Antibody variants against a bacterial toxin

Target, a bacterial toxin: MYEWDEDKEARNRAKHRIGFSSVWQFEWDTAVYERDDRYDYGEERFRAFGYIGERPFCLVYTPRGENLRIISLRPMHEKEARRYGISKR

Starting antibody Fv, with heavy (HC) and light (LC) chains each numbered sequentially: VH: QVQLVQSGAEVKKPGASVKVSCKASGYTFNYFSISWVRQAPGQGIEWMGWIMANQGFANYAQKVQGRVTMTTDRSTSTAYMDLRSLRSDDTAVYYCARIGFAVNVPPESPEFRAVWGQGTTVTVSS VL: DVVMTQSPLSLPVTLGQPASISCRSSQSLTDSNGNSYLNWFQQRPGQSPRRLIYKNRPDPSGVPDRFSGSGSGTDFTLKISRVEAEDVGFYYCMQSYQTRYTFGGGTKVEIK

Modelled complex:
């Protein structure tokens, strides 16, 4: 189950031209995961690097009960995709 | 039917390690986190951590950080909890449970239900 | 980590009468959408725990109507509208708002 803040979804769509509902097509089985400790968010956050269709994406999320709260979803940068071994197919 | 079946009881000496297994069936193992909890005799429930099955990424309770390793074997749909440097106060019933988050599961799926293993008694004595 | 405080520790009950168990958290468990990440588990003697309340609502698996969750923010209550003999056992609240889950200390329910 996915959930999100509607204001964050609107900002993400404006900035990255993708809505959070696309997370239903995210390929979790082949994704690379890491803890997102780049900042002190006041909560633990996680990143998943994986495909939606043939394109690599970076998904930032935090578990909330049985849900995943979606925080951001964006296409991966080219050097980022090479670093994680997730190139466009 | 959805099941979590745990390995049998263990008797250990202080300083040893124990590895408890939790075999899942009846659902898509890779899409769910598995939590481990324990309950010492006459005590409440203590959460030890969860592991996300599809990549083996784990998050541990602060109290057991450094002594516990949680892993999965996706080919056998089995989760493991390895607790090291055992002490007598680690004597407890250990449970695996599907009570946390999932990915790629529709909201109305029967796979969304909580499931508990039967428990594994670990006794640590000299 | 979020501290969960249950009260009472022991709750003697009379069959057929209502009962309530309190759970308080050290920080809010309610998000900006109004969802409360507070769960209740029942553990009957000799059994594995069972989830009764999921996100402060009856568990989707189906639980007896006499169980309900109420409250928000930092204060939550499990209510049993009419206690039955099979309700004897331990009850635990658990928060899943933070990624490190925490349980309350438990409440023993017994028939007086």
């Amino acid at each position: 189950m996915y959930e999100w803040d509607e204001d964050k979804e609107a900002r993400n769509r404006a900035k990255h031209r993708i809505g959070f509902s696309s997370v239903w097509q995210f390929e979790w089985d082949t994704a690379v995961y890491e803890r997102d400790d780049r900042y002190d968010y006041g909560e633990e956050r996680f990143r998943a690097f994986g495909y939606i269709g043939e394109r690599p994406f970076c998904l930032v999320y935090t578990p909330r009960g049985e849900n995943l709260r979606i925080i951001s979803l964006r296409p991966m940068h080219e050097k980022e995709a090479r670093r994680y071994g997730i190139s466009k197919r | 039917q959805v099941q979590l079946v745990q390995s049998g009881a263990e008797v250990k000496k202080p300083g040893a390690s124990v590895k408890v297994s939790c075999k899942a069936s009846g659902y898509t193992f890779n899409y769910f986190s598995i939590s481990w909890v324990r309950q010492a005799p006459g005590q409440g429930i203590e959460w030890m951590g969860w592991i996300m099955a599809n990549q083996g990424f784990a998050n541990y309770a602060q109290k057991v950080q450094g002594r516990v390793t949680m892993t999965t074997d996706r080919s056998t749909s089995t989760a493991y909890m390895d607790l090291r440097s055992l002490r007598s106060d680690d004597t407890a019933v250990y449970y695996c449970a599907r009570i946390g988050f999932a990915v790629n599961v529709p909201p109305e799926s029967p796979e969304f239900r909580a499931v508990w293993g039967q428990g594994t008694t670990v006794t640590v004595s000299s | 980590d979020v501290v969960m405080t249950q009260s009472p520790l022991s709750l003697p009950v009379t069959l057929g009468q209502p009962a309530s168990i309190s759970c308080r958290s050290s920080q809010s468990l309610t998000d900006s959408n109004g969802n409360s990440y507070l769960n209740w588990f029942q553990q009957r003697p000799g059994q594995s725990p069972r989830r009764l309340i999921y996100k402060n609502r009856p568990d989707p698996s189906g639980v007896p109507d006499r169980f309900s969750g109420s409250g928000s923010g930092t204060d939550f209550t499990l209510k049993i509208s009419r206690v039955e003999a099979e309700d004897v056992g331990f009850y635990y609240c658990m928060q899943s708002y933070q990624t490190r889950y925490t349980f309350g200390g438990g409440t023993k329910v017994e028939i007086k």

All structures and binding effects described here are computed predictions, and none has been measured.

1. What happens with LC Tyr37Asp in CDR-L1? Prediction: Binding is expected to be far weaker, and the starting antibody remains the working design. The tyrosine hydrogen-bonds to target Glu3 and lies against target Arg64 and Gly65. The variant cannot be placed reliably on the toxin, so its contacts are unknown. Aspartate probably costs the ring's contact surface while bringing a negative charge near target Glu3.

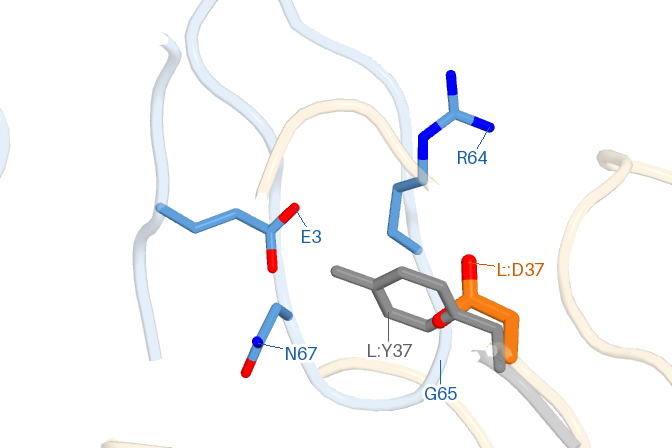
LC Tyr37Asp is overlaid on the working design's pose near target Glu3, Arg64 and Gly65, with the old side chain gray, the new one orange and target residues blue. These views use one predicted model apiece and draw its polar contacts as dashes; the text counts only contacts that most of the models share.

2. What comes of pairing HC Phe57Leu in CDR-H2 with HC Val103Ile in CDR-H3? Prediction: The pair is predicted to improve binding, and both replacements enter the working design. Leucine keeps the phenylalanine's contact with target Phe46 but gives up its packing against target Arg35. Isoleucine, like valine, sits against target Trp28 and Leu68, where its extra carbon may fill the hydrophobic site more fully. Neither replacement can be credited alone.

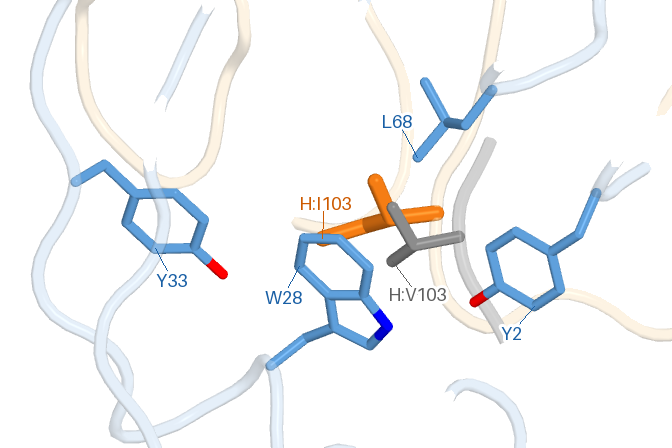
HC Val103Ile is shown with target Tyr2, Trp28, Tyr33 and Leu68.

3. How does a variant with HC Phe112Asp in CDR-H3 and LC Tyr37Gln fare? Prediction: It is a poorer predicted binder and is set aside. HC Phe112 rests against target Met1 and Glu66, whereas aspartate finds no lasting partner. Glutamine only grazes target Glu3, Arg64 and Gly65, which the tyrosine engages, and CDR-L3 loses some packing against target Arg64 and Glu44. The loss of either aromatic ring could contribute.

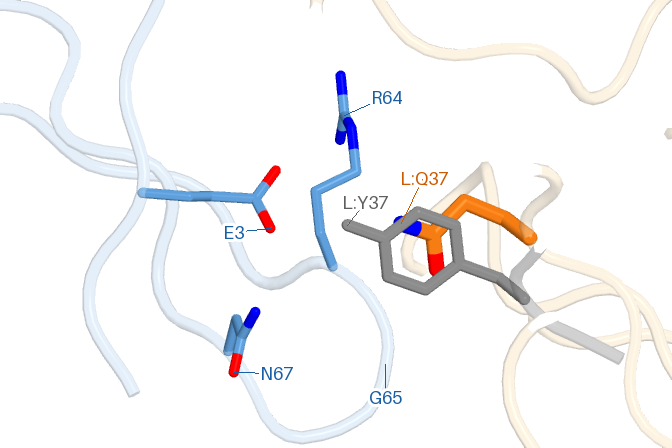
LC Tyr37Gln appears beside target Glu3, Arg64, Gly65 and Asn67.

4. What does HC Trp50Leu do in CDR-H2? Prediction: It is predicted to destabilize the complex severely, so tryptophan stays. The indole packs against target Phe46 and Pro63, and with leucine the model finds no dependable binding arrangement. Although also hydrophobic, leucine is probably too small to replace a broad ring on this patch.

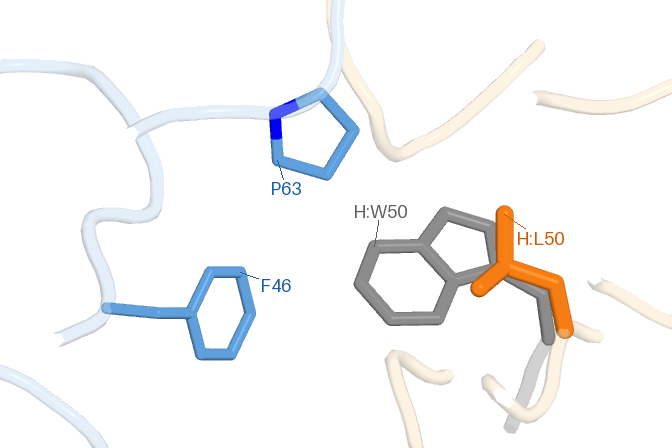
HC Trp50Leu is drawn with target Phe46 and Pro63.

5. How does HC Leu57Tyr affect the complex? Prediction: Modelled binding is weaker, and leucine is retained. Leucine touches target Phe46, while tyrosine also reaches target Glu44 and Pro63. The antibody shifts, however. Alongside some new contacts, HC Trp50 parts from target Phe46, HC Phe101 parts from target Pro63, and HC Ala58 loses its backbone hydrogen bond to target Arg35. The larger side chain seems to gain its contacts at its neighbors' expense.

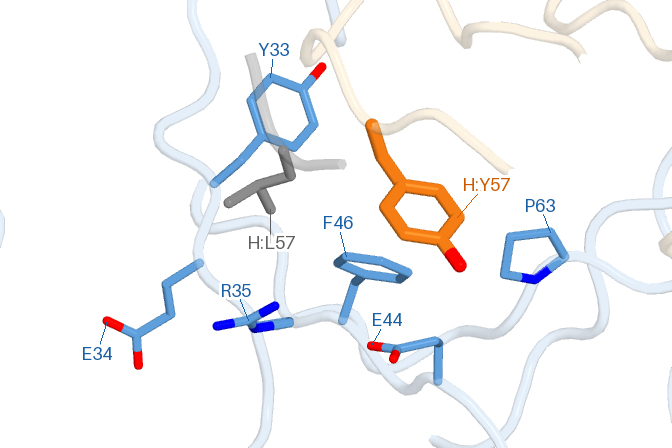
HC Leu57Tyr is shown among target Tyr33, Arg35, Glu44, Phe46 and Pro63.

6. What if HC Ile103Leu is combined with LC Ser96Arg in CDR-L3? Prediction: The combination is predicted to impair binding and is not kept. Leucine preserves the packing against target Trp28 and Leu68 and adds backbone hydrogen bonds to target Tyr2 and Trp28. Arginine keeps serine's backbone bond with target Gly65, contacts that residue further and forms a salt bridge with target Glu66. These apparent gains do not explain the result.

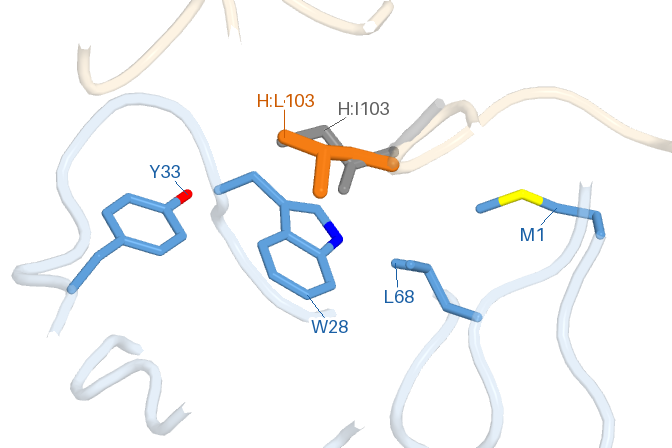
HC Ile103Leu appears with target Met1, Trp28, Tyr33 and Leu68.

7. What is the effect of HC Phe112Leu? Prediction: Computed binding is about the same, and the working design keeps phenylalanine. Leucine holds the contact with target Met1 and lets go of target Glu66, which suggests that an aromatic ring is not essential here.

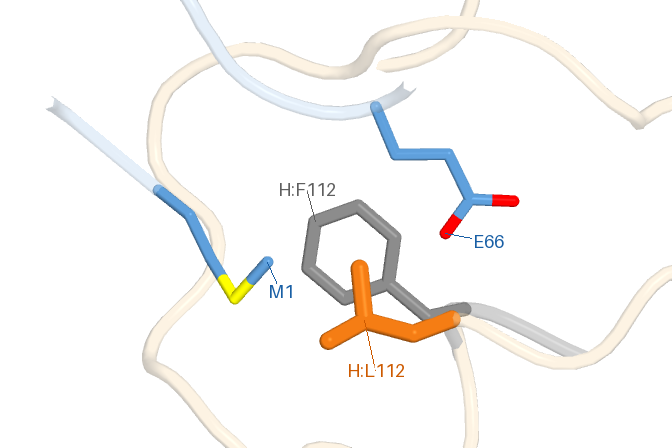
HC Phe112Leu is drawn beside target Met1 and Glu66.

8. What follows from HC Asn54Gln in CDR-H2? Prediction: The replacement is predicted to stabilize the complex and is carried forward. In the working design, asparagine hydrogen-bonds to target Tyr33 and packs against it. Glutamine instead bonds to the backbone of target Trp28 and Asp29, touching both as well as Tyr33. The extra methylene apparently puts the amide within good reach of the toxin's main chain.

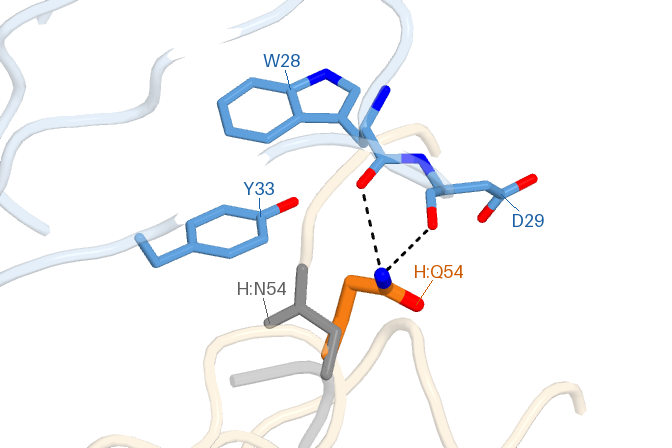
HC Asn54Gln is shown with target Trp28, Asp29 and Tyr33.

9. What about HC Gln55Asn, at the neighboring position? Prediction: This variant is a poorer predicted binder, so glutamine remains. Asparagine still lies against target Tyr33 but lacks glutamine's hydrogen bond to target Tyr61, probably because it is too short. HC Tyr31 also loses its hold on target Asp29, and HC Gln54 its bond to the backbone of target Trp28.

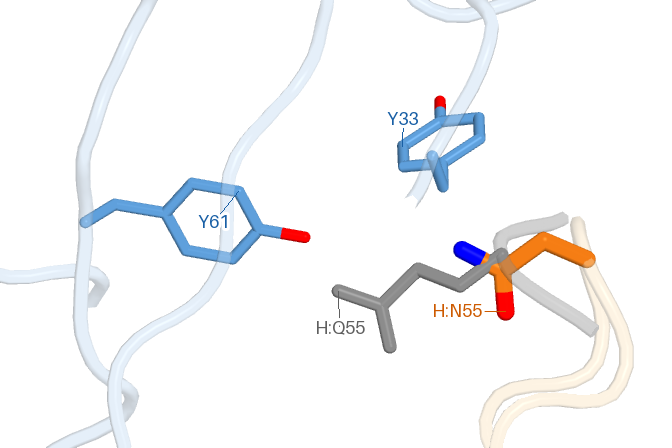
HC Gln55Asn appears next to target Tyr33 and Tyr61.

10. How do HC Gln54Phe and, in CDR-H3, HC Gly100Val act together? Prediction: They are predicted to impair binding, and neither is adopted. Phenylalanine packs against target Trp28 and Tyr33, but its ring cannot make glutamine's hydrogen bonds. Valine presses against target Glu66, which glycine hardly reaches. The antibody settles differently, gaining some contacts but losing others, including that of HC Trp50 with target Phe46. Lost hydrogen bonds, added bulk or both may be responsible.

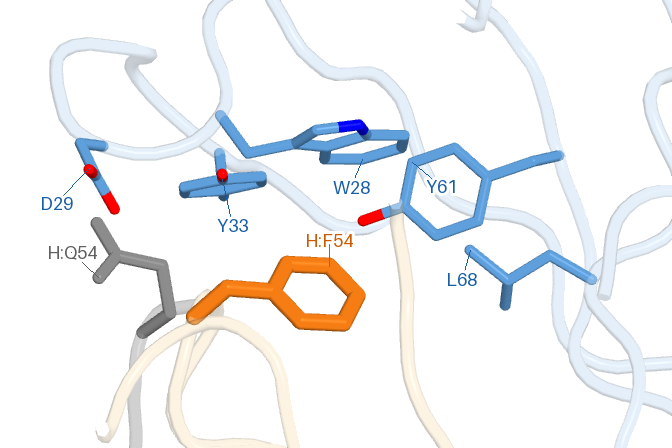
HC Gln54Phe is drawn among target Trp28, Asp29, Tyr33, Tyr61 and Leu68.

11. What does HC Tyr31Arg do in CDR-H1? Prediction: Binding is computed to be weaker, and tyrosine stays. Tyrosine both hydrogen-bonds to target Asp29 and rests against it. Arginine could in principle pair with that acid, yet it makes no persistent contact with the toxin. The salt bridge from LC Arg100 to target Glu44 also disappears. A complementary charge seems of little use without suitable geometry.

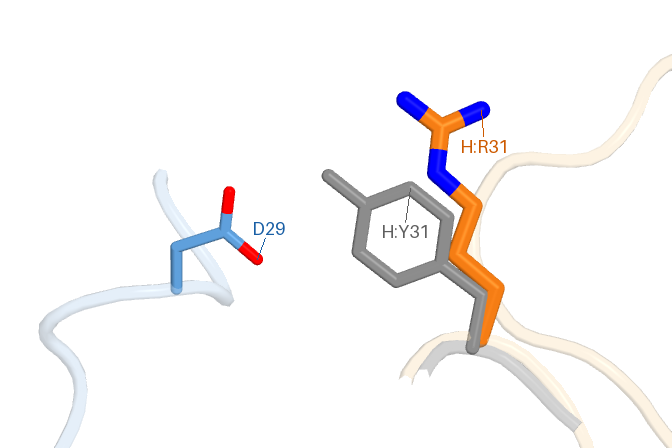
HC Tyr31Arg is shown with target Asp29.

12. How does LC Thr99Ser in CDR-L3 compare? Prediction: Modelled binding is essentially unchanged, and threonine is kept. Threonine touches target Glu44 and Pro63, while serine touches only the proline. Elsewhere, HC Leu57 picks up a contact with target Tyr33. The threonine methyl group appears to matter little.

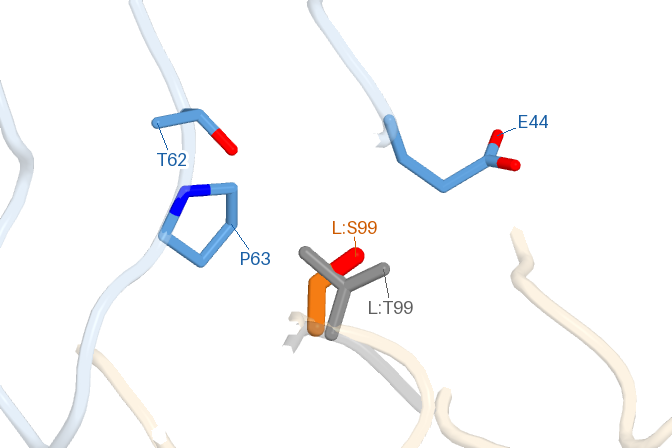
LC Thr99Ser appears with target Glu44, Thr62 and Pro63.

13. What results from LC Ser96Ala with LC Arg100Lys, both in CDR-L3? Prediction: The variant is a comparable predicted binder, leaving the working design as it is. Alanine retains the bond to target Gly65, which involves only backbone atoms. Lysine scarcely reaches target Glu44, arginine's salt-bridge partner, but LC Thr99 gains a hydrogen bond to that glutamate and may compensate.

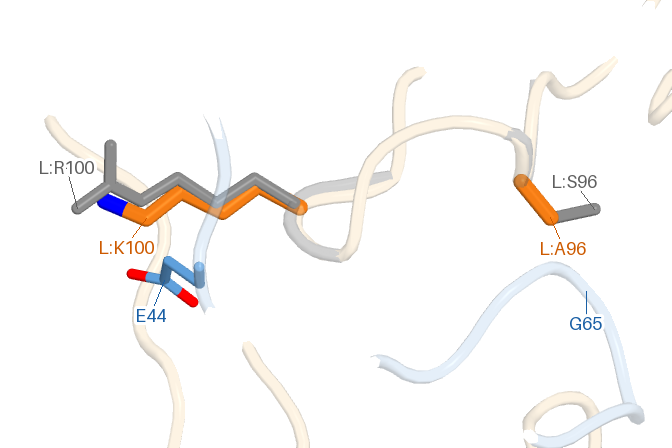
LC Ser96Ala and LC Arg100Lys are drawn with target Glu44 and Gly65.

14. What happens when HC Trp50Ser accompanies HC Phe112Arg? Prediction: The pair is predicted to destabilize the complex greatly and is dropped. Arginine turns phenylalanine's packing against target Glu66 into a salt bridge, but serine keeps none of tryptophan's contact with target Phe46 and Pro63. The LC also loses contacts with target Gly65, Pro63 and Glu44. Given variant 4, the missing tryptophan is the likelier cause, though arginine's share is unknown.

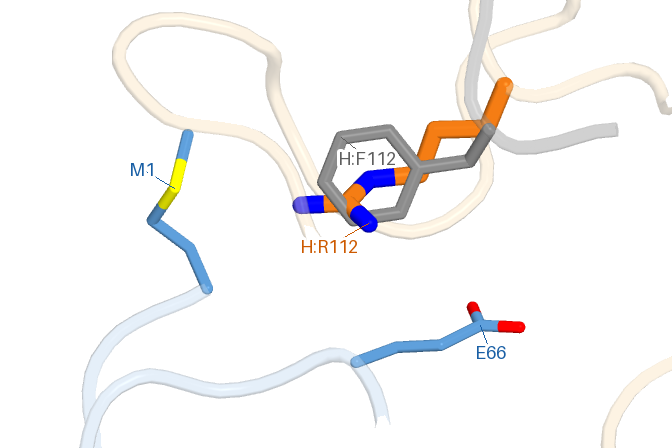
HC Phe112Arg is shown beside target Met1 and Glu66.

15. How does HC Gly100Asn fare together with LC Ser96Lys? Prediction: Expected binding is much weaker, and neither replacement is kept. In the working design, the glycine lightly brushes target Gly65 and Glu66, and the serine's backbone bonds to that same Gly65. The variant yields no trustworthy structure of the complex. Two larger side chains might crowd this target loop, but their effects cannot be separated.

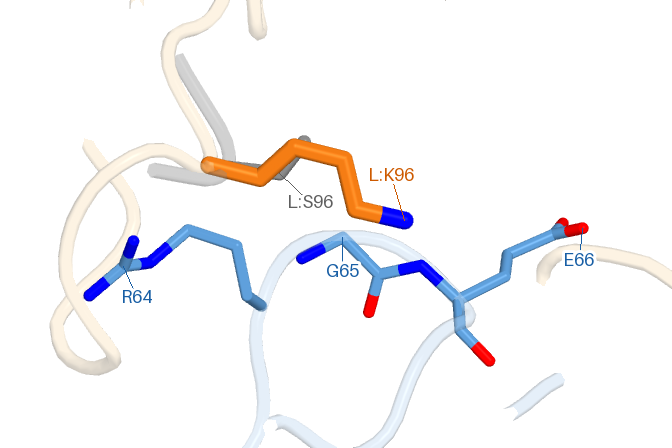
LC Ser96Lys is overlaid on the working design's pose near target Arg64, Gly65 and Glu66.

16. What is the effect of LC Ser96Tyr? Prediction: Modelled binding is stronger, and tyrosine joins the working design. It preserves the backbone bond with target Gly65, packs against that residue and hydrogen-bonds to target Glu66. That glutamate also changes its salt-bridge partner from LC Arg51 to LC Lys55. Glycine leaves the target backbone exposed, which may suit a flat ring. Arginine reaches the same residues in variant 6 without a net benefit, though a second replacement clouds that comparison.

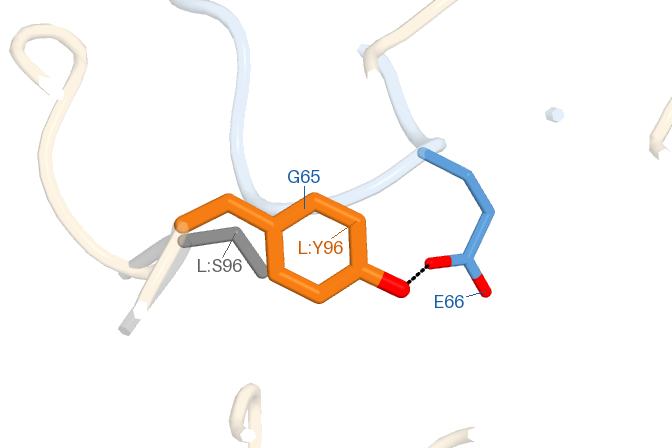
LC Ser96Tyr appears with target Gly65 and Glu66.

17. What comes of HC Phe101Tyr in CDR-H3 plus LC Tyr101Lys in CDR-L3? Prediction: The variant is a far poorer predicted binder and is set aside. HC Phe101 nestles against target Pro63, Glu66 and Leu68, while LC Tyr101 only skims target Gly65. The variant's placement is too uncertain to reveal new contacts. A buried hydroxyl, a buried charge or lost support between the antibody loops could each be at fault.

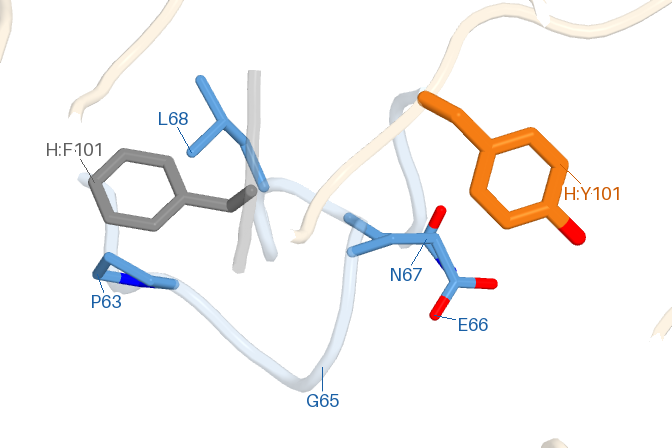
HC Phe101Tyr is overlaid on the working design's pose near target Pro63, Glu66 and Leu68.

18. What does LC Gln98Leu do in CDR-L3? Prediction: It is predicted to impair binding, so glutamine stays. Neither side chain makes sustained contact with the toxin, and the contacts therefore offer no explanation.

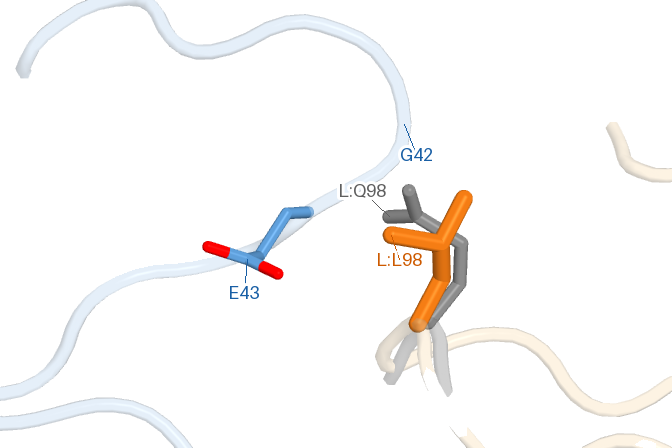
LC Gln98Leu is drawn with target Gly42 and Glu43.

The best design overall carries HC Asn54Gln, HC Phe57Leu, HC Val103Ile and LC Ser96Tyr. Its predicted binding is far stronger than that of the starting antibody, and its interface is modelled with confidence.

Final design: VH: QVQLVQSGAEVKKPGASVKVSCKASGYTFNYFSISWVRQAPGQGIEWMGWIMAQQGLANYAQKVQGRVTMTTDRSTSTAYMDLRSLRSDDTAVYYCARIGFAINVPPESPEFRAVWGQGTTVTVSS VL: DVVMTQSPLSLPVTLGQPASISCRSSQSLTDSNGNSYLNWFQQRPGQSPRRLIYKNRPDPSGVPDRFSGSGSGTDFTLKISRVEAEDVGFYYCMQYYQTRYTFGGGTKVEIK

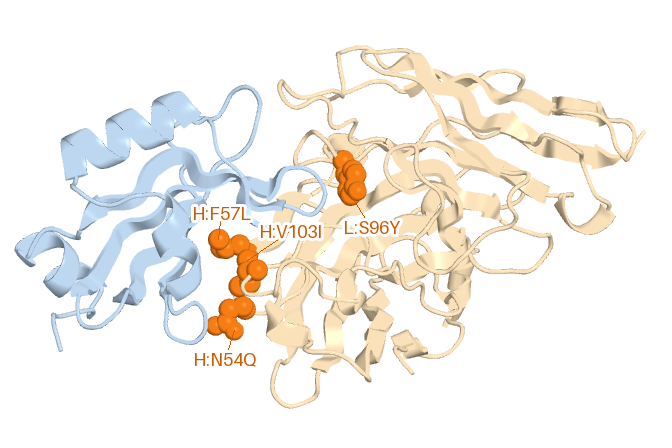
The whole final complex is shown with the target pale blue, the antibody pale orange and the side chains that differ from the start as orange spheres.

What does this toxin want from a binder? The predictions favor aromatic side chains around target Phe46 and the stretch from Pro63 to Glu66. The clearest cases are HC Trp50, against target Phe46 and Pro63, and LC Tyr37, which covers target Arg64 and Gly65 while bonding to Glu3. LC Tyr96 adds packing and a hydrogen bond on the same stretch. HC Phe101 lies there too, although its contribution is not tested alone.

Around target Trp28, Asp29, Tyr33 and Tyr61, the predictions favor neutral hydrogen-bonding groups with enough reach: HC Tyr31, Gln54 and Gln55. Medium-sized aliphatic residues, favored as a pair, complete the hydrophobic contacts, with HC Leu57 beside target Phe46 and HC Ile103 against target Trp28 and Leu68. There is some freedom at HC position 112, which tolerates leucine, and at LC position 99, which tolerates serine.

The predictions argue against shrinking HC Trp50 or Gln55, putting an acid at LC position 37, enlarging HC Leu57 to tyrosine or placing leucine at LC position 98. Variants that replace HC Gly100 also fare poorly, though always with a second replacement. Adding positive charge near target Asp29 or Glu66 brings no predicted gain in any variant tried, and extra contacts are no sure sign of improvement, especially when they displace existing ones.